Mutating a minibinder against a Knr4/Smi1-like domain-containing protein

The target is a Knr4/Smi1-like domain-containing protein with this sequence: MVLIERVGEMRDIWDDGYSQSKKLTEEMVKDAEKKLGVKLPKSYIELCKMQNGGSLKYCDYPTPVPTNWADDHVNLPEIYGIGKEGILSSDYYIEEWELPKDIVLLCGEGHWWVAFDYRNTKDNPPVIYMDLEWGTDTLIFELAPDFETLVNGLFIYEDEK

The starting design is a 69-residue minibinder: KRPSSMEYLFELIEELQELIASKDNSKKNKEIIEKLKKRIKRQIRFLLRMYKNDPEIYSLLEYLYDEVQ

Backbone model:
């Protein structure tokens, strides 16, 4: 079959071309990797080449545990782009919100966050979800084993009638 | 469902108002209030960055930040 011919093809999850980050260049990727001390996933770079961050048209993702959002899924309304208005703000938010070190933030609203988890790798990390208001403790769990898996698993949740 | 970042801020402010209205002046209650003020200020700082280009919301957030002090 033709599985190899799909190298580099990413699902288009962006909503209507809106982005708060500048159009992605190779210099911006190299700068971000140097500043963050990590290698960004190829799937994330390819997605950001299509649009450098923004709102998602498929906003929901299945979860293995209940959360303050739902019993079986969470909502991810956007993914940060590569730049200071995006993933390069990670160090500021990690300090301000006392988040685990060695992560790169992909989205969040203060009391919850989604991140690349570089705590045990420097390349192709899993994606984690964090809820800082889950009872008395922070809830942290893995959403996906890598970014490509996350993107392919995004869906639109519809309530049952 | 979890609240939006603005909804979350106003939930915390409402909780603070209820604690102050109770007029419980115990040392423990004063500590709860100070921790809640710290959480509110942190949430406002997040929102100020998000709304840096919306002068009405930005001014409201600055006002709320000063009121929580």
């Amino acid at each position: 079959m033709v599985l190899i011919e799909r190298v580099g093809e990413m699902r288009d999850i962006w909503d209507d071309g809106y982005s708060q980050s500048k159009k992605l260049t190779e210099e911006m990727v190299k700068d971000a990797e140097k500043k963050l001390g990590v290698k960004l996933p190829k799937s994330y770079i390819e997605l950001c080449k299509m649009q450098n961050g923004g709102s998602l048209k498929y906003c929901d993702y299945p979860t293995p545990v209940p959360t303050n959002w739902a019993d079986d899924h969470v909502n991810l309304p956007e993914i940060y782009g590569i730049g200071k208005e995006g993933i390069l703000s990670s160090d500021y938010y990690i300090e301000e919100w006392e988040l685990p070190k060695d992560i790169v933030l992909l989205c969040g609203e203060g009391h919850w966050w989604v991140a690349f988890d570089y705590r045990n790798t420097k390349d192709n990390p899993p994606v984690i979800y964090m809820d800082l208001e889950w009872g008395t403790d922070t809830l942290i769990f893995e959403l996906a084993p890598d970014f490509e898996t996350l993107v392919n698993g995004l869906f639109i949740y519809e309530d049952e009638k | 469902k979890r609240p939006s970042s603005m909804e979350y801020l106003f939930e915390l402010i409402e909780e603070l108002q209820e604690l102050i209205a109770s007029k419980d002046n115990s040392k423990k209650n004063k500590e709860i209030i100070e921790k809640l003020k710290k959480r509110i200020k942190r949430q406002i700082r997040f929102l100020l960055r998000m709304y840096k280009n919306d002068p009405e919301i930005y001014s409201l957030l600055e006002y709320l930040y000063d009121e929580v002090q």

All structures and effects on binding described here are computed predictions, presumably reasonable guesses but not measurements.

The first round makes the mutation K35E in the binder's second helix, where Lys35 has no steady contact with the target. The variant is predicted to bind more tightly and becomes the working design. Glu35 has no steady partner either, although binder Arg2 now rests against target Asn68. The local contacts do not explain the gain.

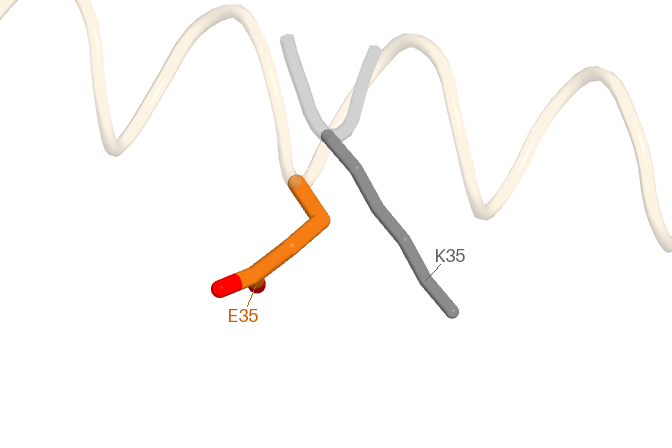
The K35E site, with the old side chain gray and the new one orange; target residues, blue in close-ups, are too distant to appear here. Throughout, dashed lines are the polar contacts of just the one model drawn; the discussion ignores those that don't recur across predictions.

Next, R45H replaces binder Arg45, which forms a salt bridge from helix 2 to target Glu96. Predicted affinity is much lower, and the mutation is dropped. His45 makes a hydrogen bond to Glu96, but the salt bridge is gone, and binder Arg2 and Ser5 lose some contacts. A short, mostly neutral histidine probably cannot replace arginine's charge beside this carboxylate.

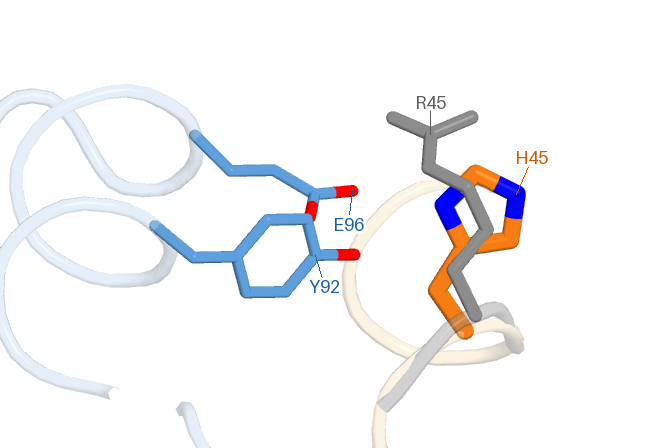
R45H with target Tyr92 and Glu96.

Round three combines R2W and Y8F. Arg2, in the binder's N-terminal loop, touches target Asn68, Trp69, Asn75, Trp112 and Tyr129. Tyr8, in helix 1, lies against target His111 and Glu133 and hydrogen-bonds to the latter. This variant is predicted to bind more weakly and is set aside. Trp2 finds no steady partner, and binder Lys1, Pro3 and Ser5 lose contacts too. Phe8 keeps both neighbors but lacks the hydrogen bond. Either the loosened loop or the missing hydroxyl could be responsible.

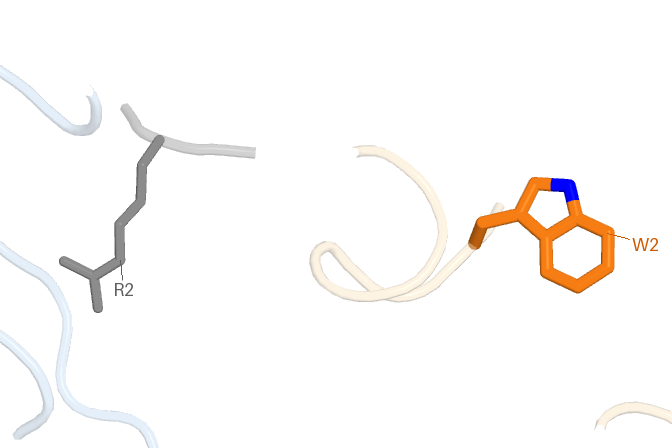
R2W, with the old binder laid onto the new pose and no target residue near enough to draw.

Round four pairs R39F with L60F. Binder Arg39, in helix 2, forms a salt bridge with target Glu133, while Leu60, in helix 3, has no steady target contact. Predicted affinity is higher, and both mutations enter the working design. Phe39 sits against target Trp97 and Trp134, and binder Tyr8, Leu12 and Glu15 also engage Trp134, although Pro3 and Ser5 lose contacts. Phe60 finds no partner on the target. Aromatic packing around the tryptophans plausibly outweighs the lost salt bridge, but the two mutations' effects cannot be separated.

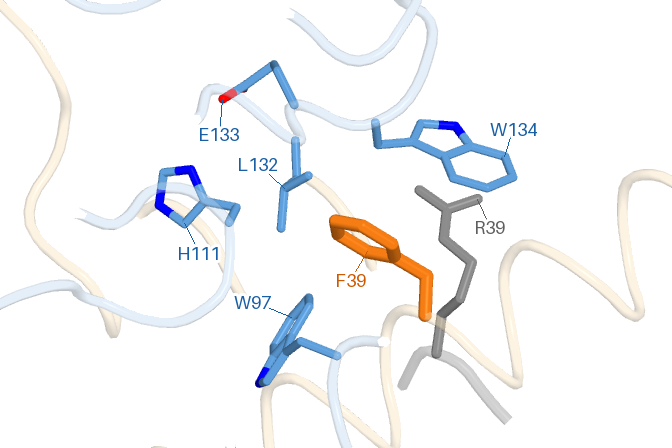
R39F among target Trp97, His111, Glu133 and Trp134.

In round five, R42F changes binder Arg42, a helix 2 residue that lies along target Glu96 and Trp97 and hydrogen-bonds to the Glu96 backbone. The variant is predicted to bind far more weakly, so Arg42 stays. The binder can no longer be placed reliably, leaving its new contacts unknown. This acidic edge of the target may need a flexible, positive side chain.

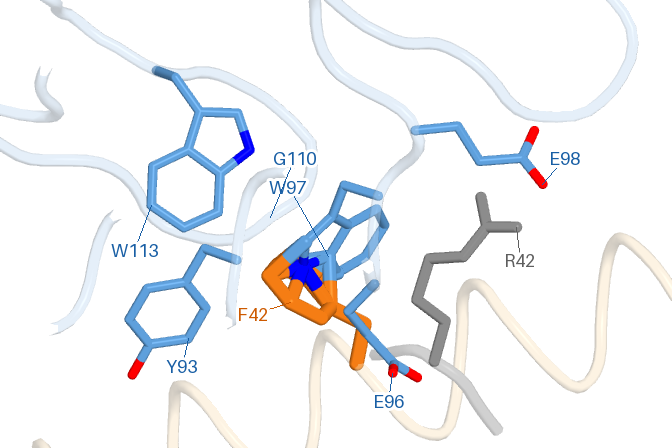
R42F near target Tyr93, Glu96, Trp97 and Glu98.

Round six tries R2W with F46V. Binder Arg2 now touches target Trp69 and Trp112, while Phe46, in helix 2, nestles among target Tyr93, Gly108, Glu109, Gly110 and Trp113. Predicted affinity is far lower, and neither mutation is kept. No dependable arrangement of the complex emerges. Valine is probably too small to fill the space left by the ring, though R2W may share the blame.

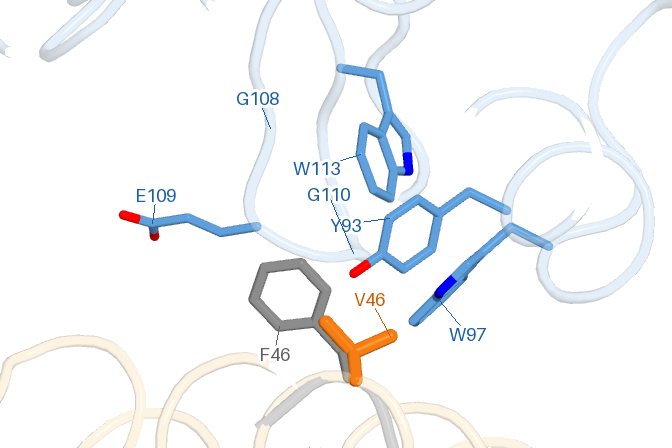
F46V laid onto the earlier design's pose, among target Tyr93, Gly108, Glu109, Gly110 and Trp113.

The seventh round makes R49W in helix 2, where binder Arg49 rests against target Tyr92 and Tyr93 and hydrogen-bonds to Tyr93. The result is a much lower predicted affinity, and the working design is unchanged. Trp49 only grazes target Gln20 and Tyr93. The bulky indole seems unable to follow the tyrosine surface as a slender arginine does.

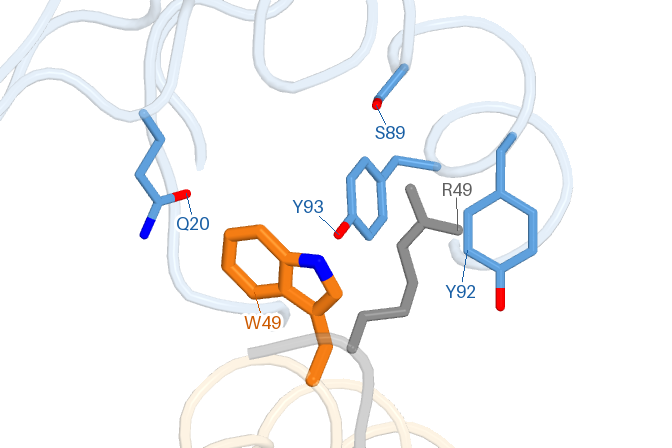
R49W with target Gln20, Ser89, Tyr92 and Tyr93.

Q43H follows, also in helix 2. Binder Gln43 contacts target Trp97 and hydrogen-bonds to the backbone of target Glu109. The variant is predicted to bind more weakly and is discarded. His43 still meets Trp97, but the hydrogen bond disappears, as does the contact between binder Phe46 and target Gly110. Glutamine's amide likely reaches the backbone in a way the imidazole ring cannot.

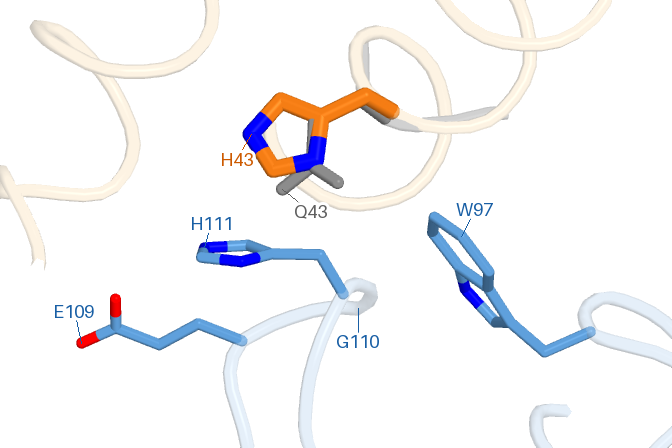
Q43H beside target Trp97, Glu109, Gly110 and His111.

Round nine introduces R42W, replacing the binder arginine that lies against target Glu96 and Trp97. Predicted affinity is far lower, so the mutation is not retained. As with phenylalanine, the binder's placement is too uncertain to read contacts from. Together, these variants suggest that an uncharged aromatic ring suits this position poorly, despite the neighboring tryptophan.

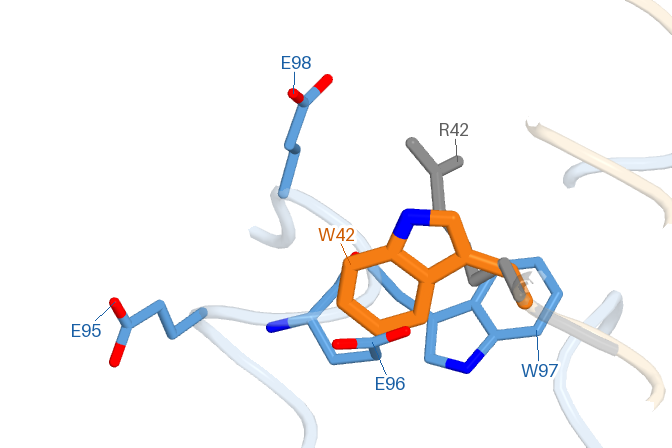
R42W laid onto the earlier design's pose, with target Glu95, Glu96, Trp97 and Glu98.

Round ten combines F39W and R49K. Binder Phe39 touches target Trp97 and Trp134, and binder Arg49 spans target Tyr92 and Tyr93. The double mutant is predicted to bind more weakly and is left behind. Trp39 keeps both tryptophans and adds target Leu132, whereas Lys49 touches only Tyr93, without the hydrogen bond. Binder Tyr8 and Phe46 also lose some packing, while Arg2 gains a backbone hydrogen bond. Lysine's shorter reach or crowding by the larger ring could account for the loss.

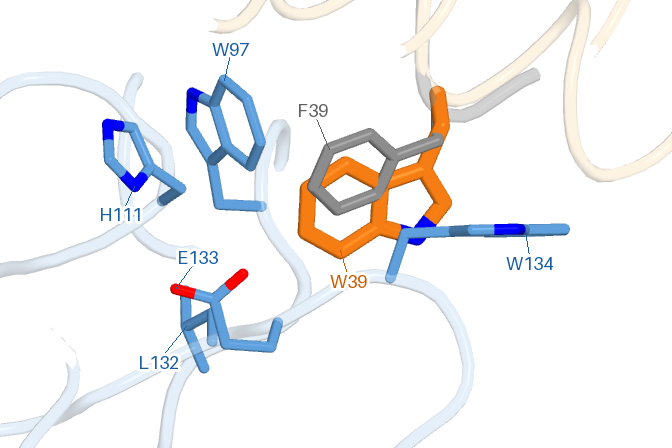
F39W among target Trp97, Leu132, Glu133 and Trp134.

In round eleven, L36F replaces binder Leu36, which meets target Trp134 from helix 2. Predicted affinity is about the same, and the working design keeps leucine. Phe36 also meets Trp134, but binder Tyr8 and Leu12 lose their contacts with that residue, and binder Arg2 leaves target Trp112. The ring may simply trade one set of interactions for another.

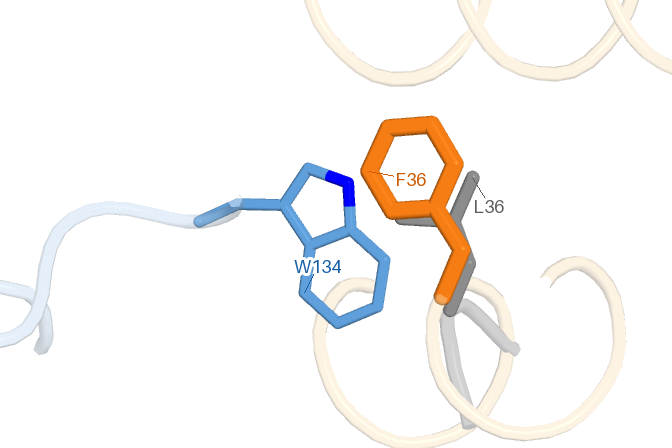
L36F next to target Trp134.

Round twelve makes R49Y, exchanging the binder arginine beside target Tyr92 and Tyr93 for a tyrosine. This variant is predicted to bind more weakly, so arginine remains. Tyr49 makes only glancing contact with target Glu85, Ser89 and Tyr93. Even with a polar tip, a rigid ring apparently cannot reproduce arginine's packing and hydrogen bond.

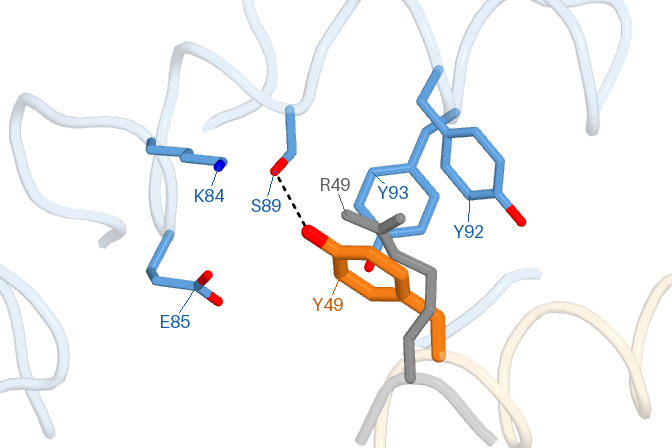
R49Y with target Glu85, Ser89, Tyr92 and Tyr93.

Round thirteen tests R2P in the N-terminal loop, where binder Arg2 touches target Trp69 and Trp112. There is little change in predicted affinity, and the mutation is not adopted. Pro2 keeps the Trp69 contact and gives up Trp112. Arginine thus appears dispensable in this design, perhaps because proline still holds the loop against Trp69, as Trp2 did not in round three.

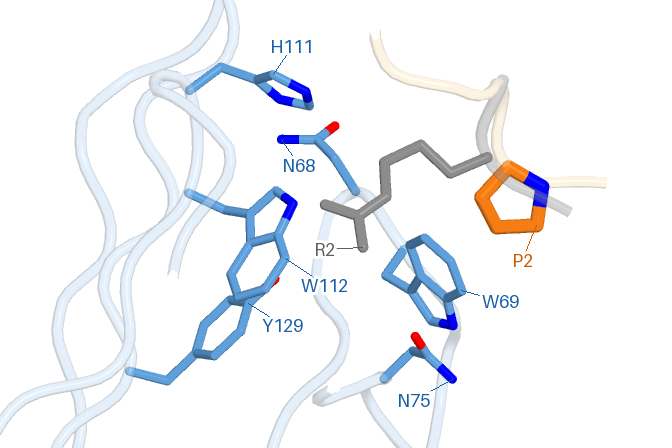
R2P near target Asn68, Trp69, Asn75 and Trp112.

In round fourteen, R49F replaces binder Arg49 at its contact with target Tyr92 and Tyr93. The variant is predicted to bind much more weakly and is dropped. Phe49 merely brushes target Glu85 and Tyr93, and binder Phe46 loses target Gly110. The milder penalty for tyrosine suggests that a polar group helps here, although no ring tried matches arginine.

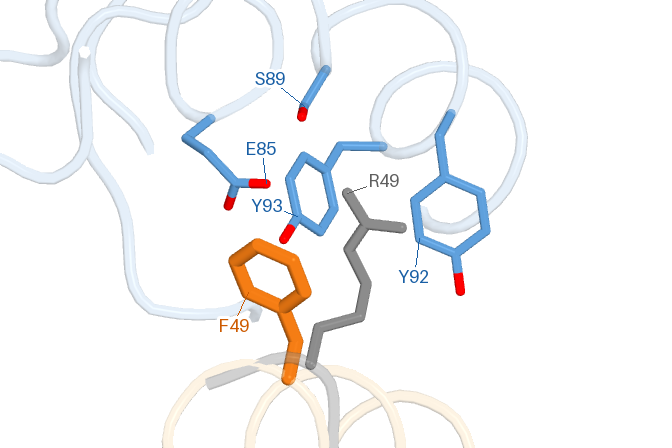
R49F beside target Glu85, Ser89, Tyr92 and Tyr93.

Round fifteen makes R42K. Binder Arg42 lies against target Glu96 and Trp97, with a hydrogen bond to the Glu96 backbone. Predicted affinity is higher, and Lys42 joins the working design. Lysine keeps both neighbors without that hydrogen bond, and binder Ser5 loses its hydrogen bond to target Glu109. A flexible, positive chain probably suits this acidic patch, but the contacts do not explain why lysine surpasses arginine.

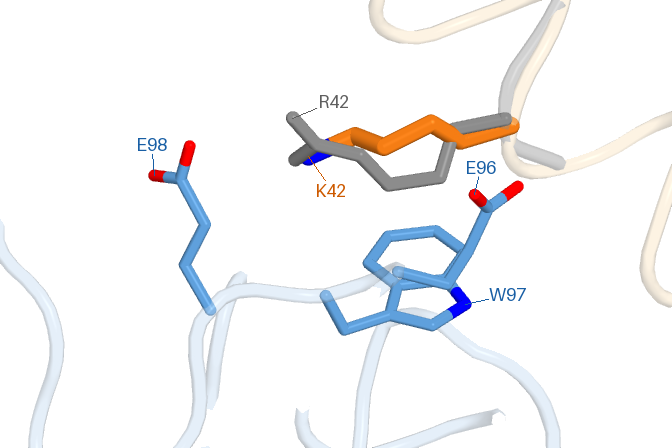
R42K with target Glu96, Trp97 and Glu98.

Round sixteen pairs Y8A with E35W. Binder Tyr8 lies against target His111 and Glu133 and hydrogen-bonds to the backbone of target Trp134, a residue that binder Glu35 now also touches. Predicted affinity is far lower, and both mutations are rejected. Ala8 scarcely reaches His111, while Trp35 meets Glu133 and Trp134. Binder Ile32 and Phe39 gain contacts, but Leu12, Glu15 and Leu36 all lose target Trp134. Removing the tyrosine may leave a gap, and the new tryptophan may disturb its neighbors; neither effect is isolated.

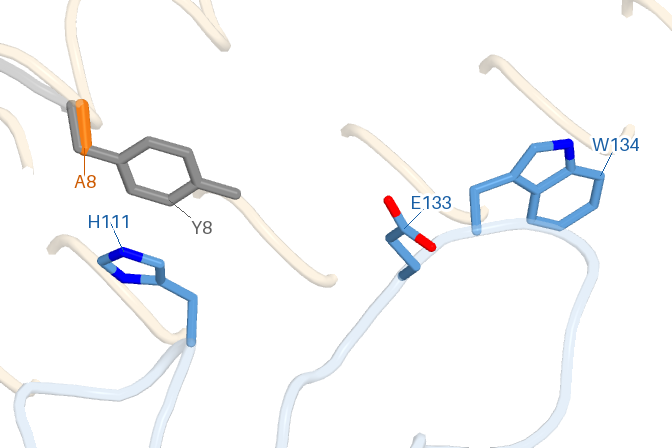
Y8A with target His111, Glu133 and Trp134.

The best design of the series carries K35E, R39F, R42K and L60F. It has a confidently modelled interface and is predicted to bind far more tightly than the start.

Its sequence is: KRPSSMEYLFELIEELQELIASKDNSKKNKEIIEELKKFIKKQIRFLLRMYKNDPEIYSFLEYLYDEVQ

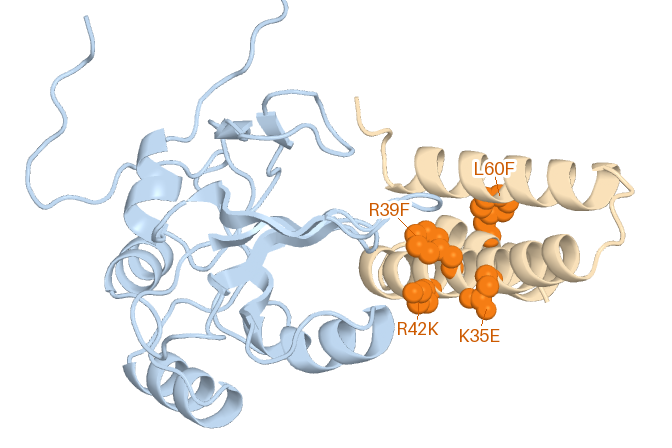
The final complex, with the target pale blue, the binder pale orange and the side chains that differ from the start as orange spheres.

The predictions favor a binder whose second helix sets aromatic rings against the target's aromatic surface, with polar residues alongside. Binder Phe46 fills the site between target Tyr93 and Trp113, and binder Phe39 meets target Trp97 and Trp134. Binder Tyr8, Leu12, Glu15, Glu35 and Leu36 also gather around Trp134. Positions 8, 39 and 46 were changed only in double mutants, so their individual importance is inferred. Single mutations support glutamate at 35, a flexible positive residue at 42, preferably lysine, glutamine at 43 for the target's Glu109 backbone, arginine at 45 for its Glu96, and arginine at 49 for its Tyr92 and Tyr93.

The predictions tolerate proline at binder position 2 and phenylalanine at 36. They disfavor aromatic rings at 42 or 49, histidine at 43 or 45 and, less certainly, tryptophan at 2 or small side chains at 8 and 46.